User: The target is a YCII-related domain-containing protein from Oxalobacteraceae.

Target sequence: MEQIDQRYLVQQNKISDGETKPPVFAKVMRSKEGVFEGVSFIKSKEKATVMTIDEAKQAIKWATSKKPNAHEYITKVICVGQ

Starting antibody Fv, with heavy (H:) and light (L:) chains each numbered sequentially: VH: QVQLVQSGAEVKKPGASVKVSCKAFGYTSTGYLMHWVRQAPGQGLEWVGWIYPGKGKKNYAQKFQGRVTMTRDTSISTAYMELSRLRSDDTAVYYCARADIIFGQMVIWGQGTMVTVSS VL: DIQMTQSPSSVSASVGDRVTIACRASESDINNANWYQQRPGKAPQLLIYATQILQSGVPSRFSGSGSGTDFTLTINSLQPEDFATYYCQQDDINSNTFGGGTKLEIK

Co-folded model of the target and the binder:
Amino acid sequence: MEQIDQRYLVQQNKISDGETKPPVFAKVMRSKEGVFEGVSFIKSKEKATVMTIDEAKQAIKWATSKKPNAHEYITKVICVGQ
Amino acid sequence: QVQLVQSGAEVKKPGASVKVSCKAFGYTSTGYLMHWVRQAPGQGLEWVGWIYPGKGKKNYAQKFQGRVTMTRDTSISTAYMELSRLRSDDTAVYYCARADIIFGQMVIWGQGTMVTVSS
Amino acid sequence: DIQMTQSPSSVSASVGDRVTIACRASESDINNANWYQQRPGKAPQLLIYATQILQSGVPSRFSGSGSGTDFTLTINSLQPEDFATYYCQQDDINSNTFGGGTKLEIK
């Protein structure tokens, strides 16, 4: 049984002709009961949600399915130190 | 089942252009990045660029800027890579490869298209 | 563009051996290495993504690790089917690059 490690941020970069826009990072939004409610994207890497790979996949799936402009962004995971 | 099927082998003279196609089956292509990667005989893998079929946005490796054009036709789920002003060191197998929803990893690869540039 | 320096360029090993392959990035802001296996005459196949996550169907004898600029692929207890060429890849959106490859040959 593999150990699940919270080592990832979810990053987005807006797709732009000839230029890379600065990245934004996912912050998971939860209810008072801790239930996942969605993802907002923020400029602060330090305040972004650090998550496991499975949580990152969930956040990415939500962001790509719920945003009308999902095709304007590249989404990736970023492995951040242990 | 998801697969990528590429156009057939090409033989070109120096100075010509080649356009390789990559048709996607078994998924909706507009949501996934398509990478192009080449491999000269006996050599390593070299990234050429990516195209995002939904918007037609693209990014090319600096080595290929000005010589490569990546396009797509979303109505037939097909991506294209065109390389112009060919020279003998462009002889290689050209692969298309689809990223997963997570950018960067290349999960599904086409079978490759051999492009031979000789006088 | 970010360069990936892969070493060794080739290694000769026996079935049952442990092999470690290294990649070093020219810049410290890459956050992932992905690893591919390529058998002669075939397209590459993804082994490891996000530095340490095994792709579905990849045997547990393969492992990845690293951070910053230094990344490794380890193969424990080599099997006959593991003799192939291995590539690392960094996945920055503006500078996807592969390492030069490591050919793993039977001793």
């Amino acid at each position: 049984m593999e150990q699940i490690d919270q080592r990832y941020l979810v990053q987005q970069n807006k797709i732009s002709d000839g230029e890379t826009k600065p990245p934004v990072f996912a912050k998971v939004m939860r209810s008072k009961e801790g239930v996942f409610e969605g993802v907002s994207f923020i400029k602060s890497k330090e305040k972004a949600t650090v998550m496991t790979i499975d949580e990152a996949k969930q956040a990415i799936k939500w962001a790509t399915s719920k945003k009308p402009n999902a095709h304007e962004y590249i989404t990736k995971v970023i492995c951040v130190g242990q | 089942q998801v697969q990528l099927v590429q156009s057939g082998a090409e033989v070109k003279k120096p100075g010509a252009s080649v356009k390789v196609s990559c048709k996607a089956f078994g998924y909706t292509s507009t949501g996934y990045l398509m990478h192009w990667v080449r491999q000269a005989p006996g050599q390593g893998l070299e990234w050429v660029g990516w195209i995002y079929p939904g918007k037609g946005k693209k990014n090319y490796a600096q080595k290929f800027q000005g010589r490569v054009t990546m396009t797509r036709d979303t109505s037939i789920s097909t991506a294209y890579m065109e390389l112009s002003r060919l020279r003998s060191d462009d002889t290689a197998v050209y692969y298309c490869a689809r990223a997963d929803i997570i950018f960067g990893q290349m999960v599904i690869w086409g079978q490759g298209t051999m492009v031979t540039v000789s006088s | 563009d970010i360069q990936m320096t892969q070493s060794p360029s080739s290694v000769s090993a026996s079935v049952g051996d442990r092999v470690t392959i290294a990649c070093r990035a020219s810049e410290s802001d890459i956050n992932n290495a992905n690893w591919y296996q390529q058998r002669p005459g075939k397209a590459p196949q993804l082994l490891i993504y996000a530095t340490q996550i095994l792709q579905s169907g990849v045997p547990s004898r393969f492992s990845g690790s690293g951070s910053g600029t230094d990344f490794t692929l380890t193969i424990n207890s080599l099997q006959p089917e593991d003799f192939a060429t291995y590539y690392c890849q960094q996945d920055d959106i503006n500078s996807n690059t592969f390492g030069g490859g490591t050919k793993l040959e039977i001793k």

All structures and binding outcomes here are computed predictions, not measurements.

What does L:Q52N/L:I53Y do?

Expert: It is predicted to be beneficial and becomes the parent. In CDR-L2, L:Gln52 only grazes target Asp5 and Tyr8, whereas the shorter L:Asn52 hydrogen-bonds to Tyr8. L:Tyr53 keeps the isoleucine's packing against target Tyr8 and Ile53 and also reaches Gln3. Either replacement could account for the gain.

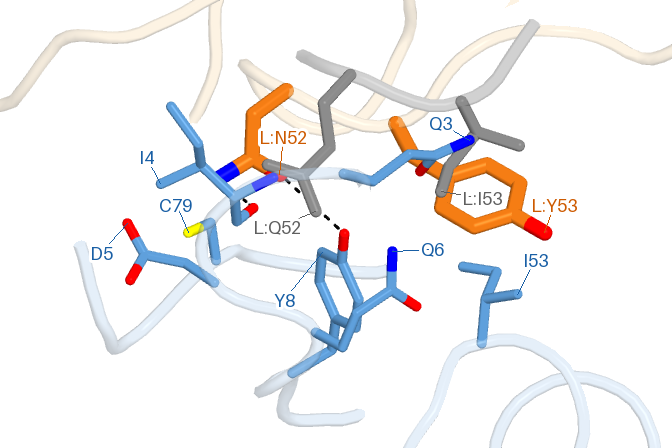
L:Q52N/L:I53Y near target Gln3, Tyr8 and Ile53, with old side chains gray, new ones orange and target residues blue. In every panel, a dashed line is a polar contact in that particular model; some don't hold up in repeat predictions, and the text doesn't count them.

User: What about H:Y52F/L:N52F/L:L54I?

Expert: This variant is far less likely to bind, by the model. H:Phe52 still rests on target Ile15 and His71 but lacks the hydroxyl to bond with the His71 backbone. L:Phe52 trades the hydrogen bond to target Tyr8 for packing on Cys79, while position L:54 hardly participates. The two lost bonds plausibly explain the drop.

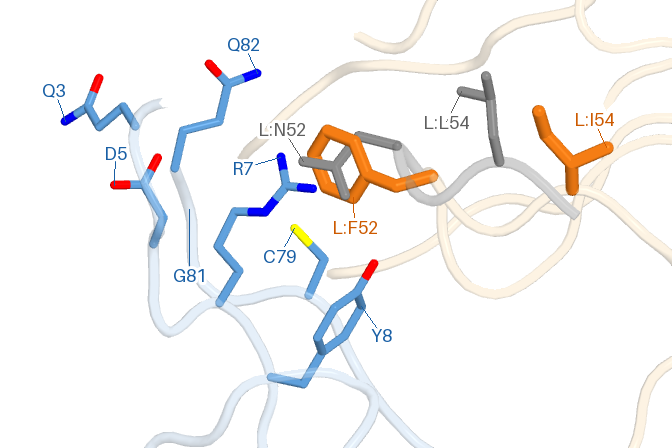
L:N52F/L:L54I beside target Gln3, Tyr8 and Cys79.

User: How does L:N31L/L:N32F/L:A50L/L:Y53Q fare?

Expert: It underperforms badly in silico. In the parent, both asparagines lie against target Ile78, L:Asn32 bonds to the Val77 backbone, and L:Ala50 and L:Tyr53 meet Tyr8. Larger hydrophobic residues might crowd this patch, but the variant cannot be placed reliably, so its contacts are unknown.

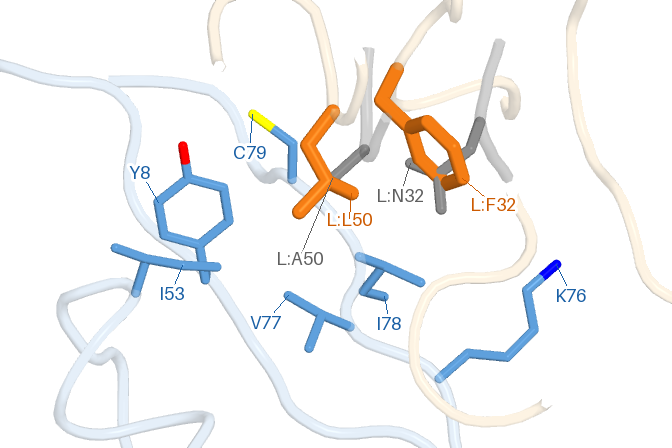
L:N32F/L:A50L with target Tyr8, Val77 and Ile78.

User: And L:I30D/L:T51V?

Expert: The predicted effect is strongly negative. L:Ile30 has no consistent target contact, and L:Thr51 only brushes target Cys79. The variant has no dependable binding geometry, and these sparse contacts do not explain why.

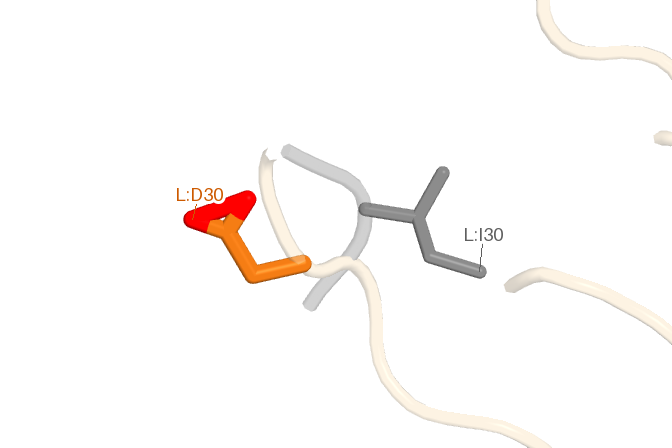
L:I30D, with the variant overlaid on the parent's pose and no target residue near enough to draw.

User: What happens with H:Y52H/L:N31M/L:A50F?

Expert: It is predicted to be highly deleterious. The replacements remove the tyrosine bonded to target His71, alter the residue against Ile78, and put a large ring where alanine meets Tyr8 and Val77. Any could be costly, and there is no trustworthy modelled complex to distinguish them.

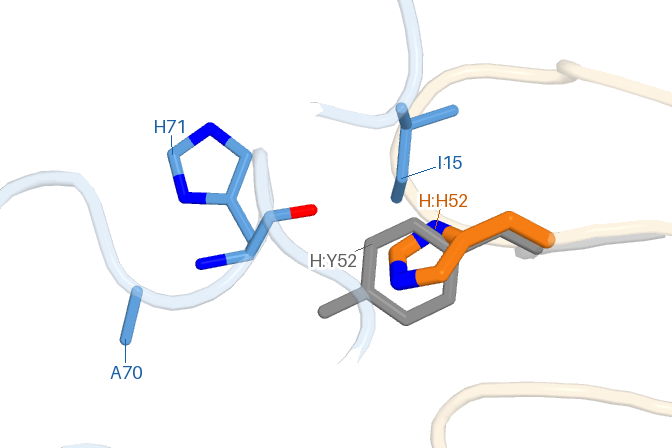
H:Y52H near target Ile15, Ala70 and His71.

User: What does H:I102A/H:F103W/L:A50V/L:I93L give?

Expert: This variant underperforms in silico. In CDR-H3, H:Ala102 gives up packing on target Ile60 and Lys76 and only skims Val77. H:Trp103 stays on target Ile74 and Lys76 but loses the backbone bond to Thr75. L:Val50 keeps its partners, L:Leu93 loses target Asn13, and the bond from L:Asn94 to target Thr20 disappears. Several small losses may add up.

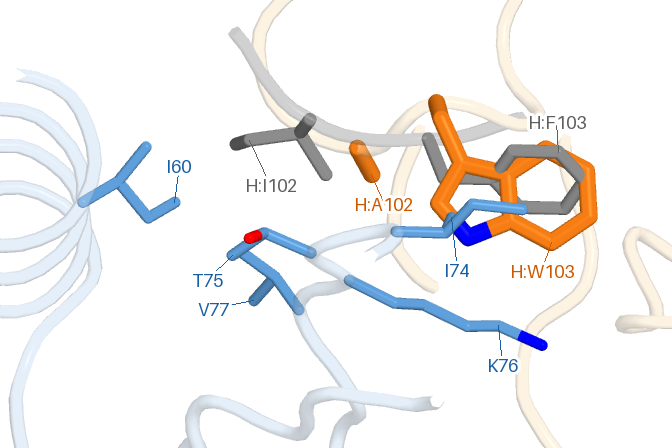
H:I102A/H:F103W with target Ile60 and Ile74 through Val77.

User: How about H:G54Y/H:F103Y/H:M106A?

Expert: The predicted effect is positive, and all three are carried forward. H:Tyr54 lays a ring against target His71, where glycine offers no side chain. H:Tyr103 packs on target Ile60 instead of Ile74 and Lys76, giving up its Thr75 backbone bond, while H:Ile101 gains Ile15 and Ile74. Position H:106 stays out of contact. Both the added ring and the rearranged CDR-H3 may contribute.

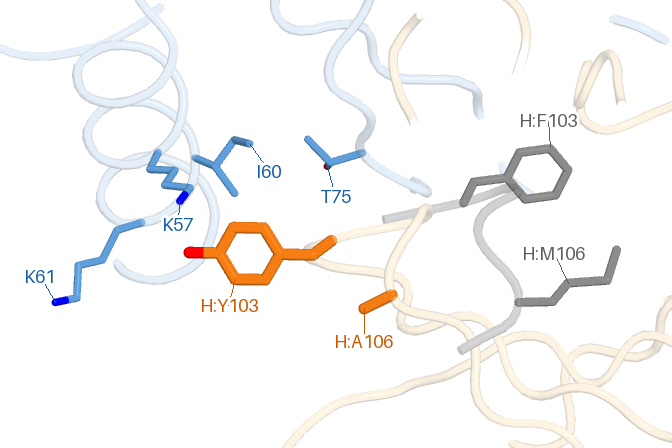
H:F103Y/H:M106A near target Lys57, Ile60 and Thr75, with the old binder overlaid on the new pose.

User: What follows from H:I101F/H:G104R/L:Y53E?

Expert: By the model, it is much less likely to bind. H:Ile101 and H:Gly104 both form backbone hydrogen bonds with target Thr75, and both bonds vanish. H:Phe101 leaves target Ile15, His71 and Ile74 for Thr64, and H:Arg104 finds no stable partner. L:Glu53 gains a bond to target Tyr8, apparently too little to offset the disturbed loop.

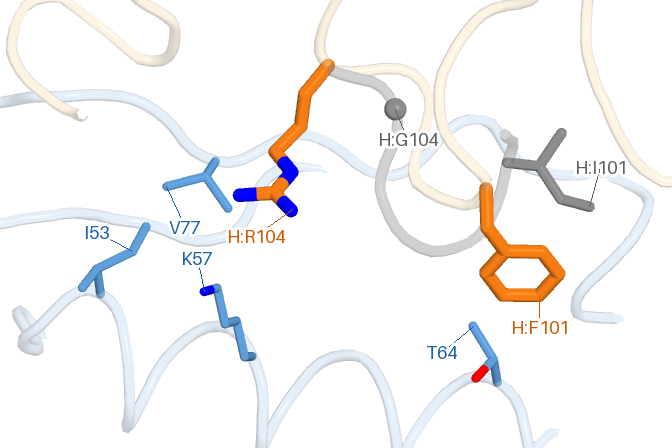
H:I101F/H:G104R near target Lys57, Thr64 and Val77, with the old binder overlaid on the new pose.

User: And H:I101V/L:N32S/L:T51L?

Expert: This combination is predicted to be deleterious. H:Val101 loses the isoleucine's packing and its backbone bond to target Thr75. L:Ser32 only grazes target Ile78, which the asparagine packs against, while L:Leu51 stays on Cys79. Two shortened side chains may loosen the fit, though neither is tested alone.

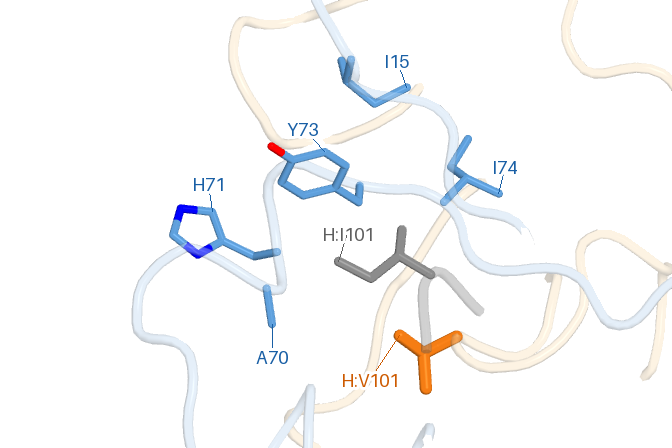
H:I101V beside target Ile15, His71 and Ile74.

User: What is the result of H:L33F/H:Y54S/H:D100R/L:T51N?

Expert: It underperforms by a wide margin in silico. The parent has H:Leu33 on target Ile15 and Ile74, H:Tyr54 on His71, H:Asp100 near Ile74 and L:Thr51 on Cys79. Extra bulk and a reversed charge beside the hydrophobic patch could interfere, but the variant's placement is too uncertain to tell.

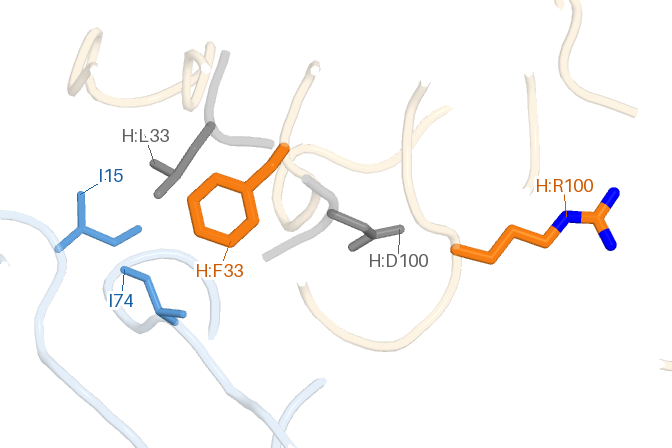
H:L33F/H:D100R with target Ile15 and Ile74.

User: How does H:Q105I/L:N31D/L:N52S/L:I93L compare?

Expert: Its predicted effect is negative. H:Ile105 loses the glutamine's packing on target Lys76 and bond to the Val77 backbone, and L:Asp31 scarcely reaches Ile78. L:Ser52 keeps the bond to target Tyr8 but drops Gln6, and L:Leu93 lets go of Ile15. The whole binder also shifts, making blame hard to assign.

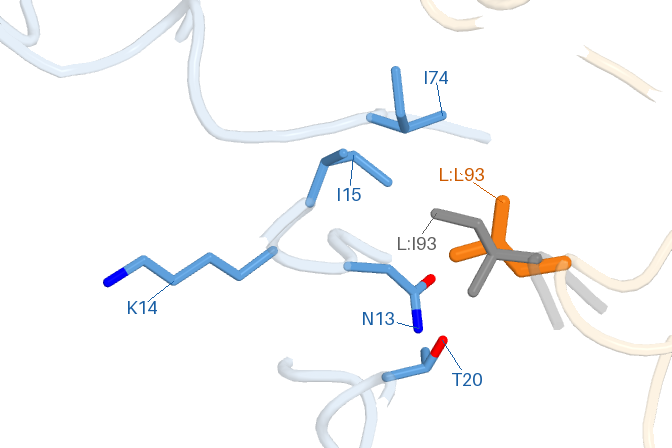
L:I93L near target Asn13, Ile15 and Ile74.

User: What about H:Y54Q/H:I101F/H:I102T?

Expert: It is predicted to be strongly deleterious. H:Gln54 still meets target His71, but H:Phe101 moves to Lys57 and Ile60, abandoning the Thr75 backbone bond, and H:Thr102 loses Thr64. Both variants with H:Phe101 send the ring toward the target's helix, suggesting that it fits the isoleucine's site poorly.

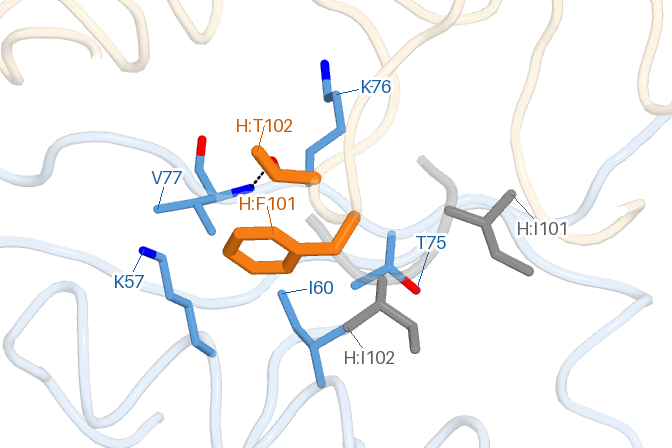
H:I101F/H:I102T near target Lys57, Ile60 and Thr75, with the old binder overlaid on the new pose.

User: And H:Y54L/L:Y49F?

Expert: The pair is predicted to be neutral, so the parent stays. H:Leu54 touches target His71 more lightly than tyrosine does, and framework position L:49 has no lasting contact either way. A ring at H:54 therefore seems dispensable.

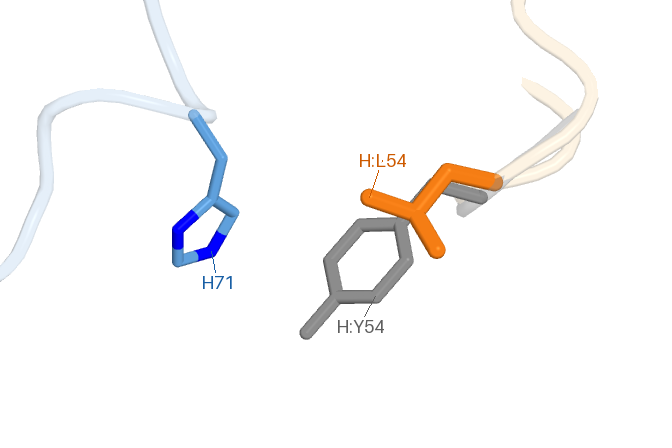
H:Y54L beside target His71.

User: What does H:N59S/H:I101G/L:A50P do?

Expert: It is about as likely to bind as the parent, by the model, and is not kept. H:Gly101 loses all the isoleucine's contacts, L:Pro50 retains target Tyr8 and Val77 but not Ile78, and H:59 remains marginal. New contacts may compensate: H:Ile102 reaches target Ile60, and L:Tyr49 bonds to the Val77 backbone.

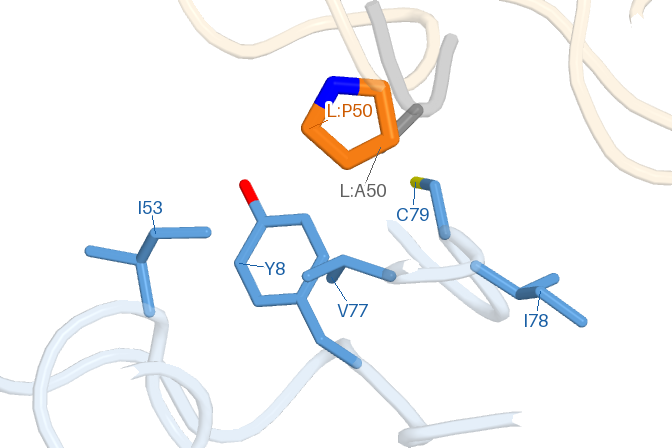
L:A50P with target Tyr8, Val77 and Ile78.

User: How does L:T51V/L:Y53I/L:N96Q fare?

Expert: It outperforms the parent in silico and takes its place. L:Val51 keeps the contact with target Cys79, with a methyl replacing the hydroxyl. L:Ile53, the starting residue, packs on target Tyr8 and Ile53, where the parent's tyrosine meets only Ile53. L:96 stays out of contact, and H:Tyr103 gains target Val77. Better hydrophobic packing is a plausible cause, and the result suggests that L:T51V alone does not explain the drop with L:I30D/L:T51V.

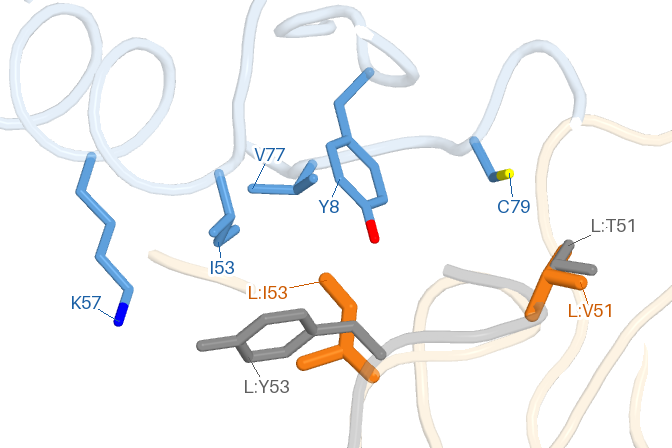
L:T51V/L:Y53I near target Tyr8, Ile53 and Cys79.

User: What happens with H:Y52H/H:Y54F?

Expert: The predicted effect is sharply negative. H:His52 keeps target Ile15 but loses both the packing and the backbone bond at His71, while H:Phe54 holds its contact. Since leucine is tolerated at H:54, losing H:Tyr52 is the likelier cause.

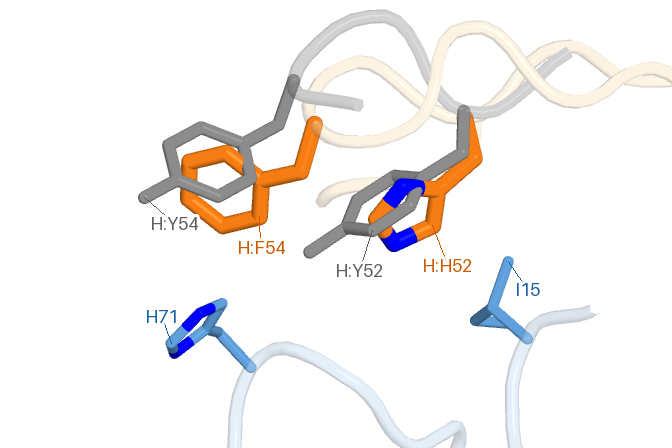
H:Y52H/H:Y54F with target Ile15 and His71.

User: And H:G31L/H:I102A/H:Q105L/L:A33V?

Expert: This variant is more likely to bind, by the model, and is carried forward. In CDR-H1, H:Leu31 adds packing on target His71 that glycine lacks, and H:Ala102 keeps Thr64 despite its smaller size. Neither H:105 nor L:33 contacts the target steadily before or after. H:Lys57 gains a bond to the target Ile15 backbone, while H:Ile101 leaves His71. The new leucine contact may help, but it is not isolated.

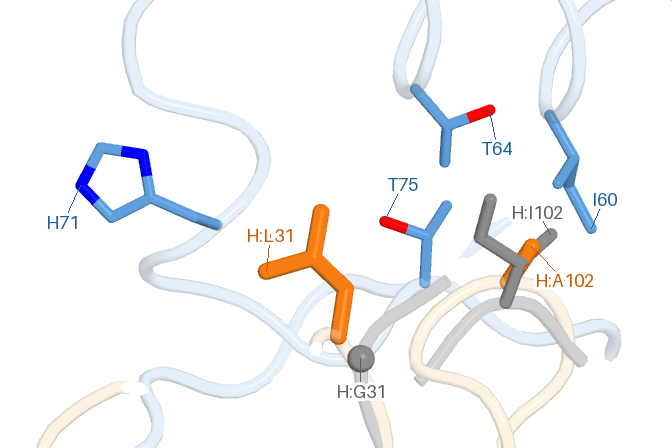
H:G31L/H:I102A near target Ile60, Thr64 and His71.

User: Which design is best overall, and what does this target want?

Expert: That last variant is the best, and it far outperforms the start in silico, with a confidently predicted interface: VH: QVQLVQSGAEVKKPGASVKVSCKAFGYTSTLYLMHWVRQAPGQGLEWVGWIYPYKGKKNYAQKFQGRVTMTRDTSISTAYMELSRLRSDDTAVYYCARADIAYGLAVIWGQGTMVTVSS VL: DIQMTQSPSSVSASVGDRVTIACRASESDINNVNWYQQRPGKAPQLLIYAVNILQSGVPSRFSGSGSGTDFTLTINSLQPEDFATYYCQQDDINSQTFGGGTKLEIK

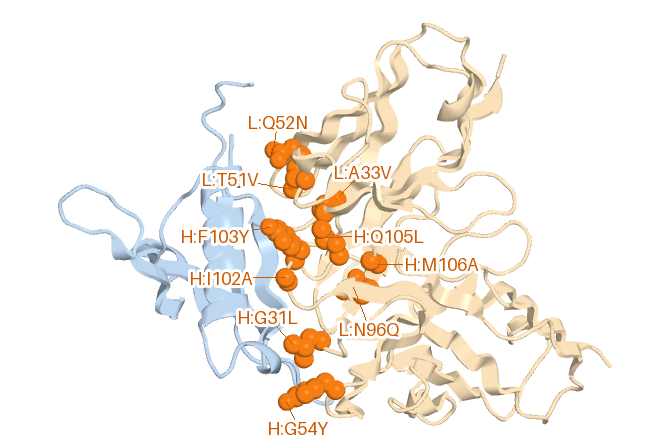
The final complex, with the target pale blue, the binder pale orange and side chains that differ from the start as orange spheres.

The predictions favor hydrophobic cover for target Ile15 and Ile74, shared among H:Leu33, H:Trp50, H:Ile101 and L:Ile93. At H:52 they favor tyrosine, which both packs on target His71 and bonds to its backbone; every variant replacing it fares far worse, though always alongside other replacements. H:Leu31 and H:Tyr54 also flank that histidine, with H:54 more tolerant.

In CDR-H3, the favored arrangement pairs the backbones of H:Ile101 and H:Tyr103 with the target strand at Thr75, while the tyrosine packs on Lys57, Ile60 and Val77. Alanine suffices at H:102 in this setting.

On the light chain, the predictions favor asparagines at L:31 and L:32 against target Ile78, a small L:50 against Val77, a hydrogen-bonding L:52 for Tyr8, and branched aliphatic residues at L:51 and L:53. L:Asp91 forms a salt bridge with target Lys76 and L:Asn94 bonds to Thr20, though neither is varied.

The predictions disfavor combinations that remove H:Tyr52, put phenylalanine at H:101 or L:52, or add a bulky side chain at L:50.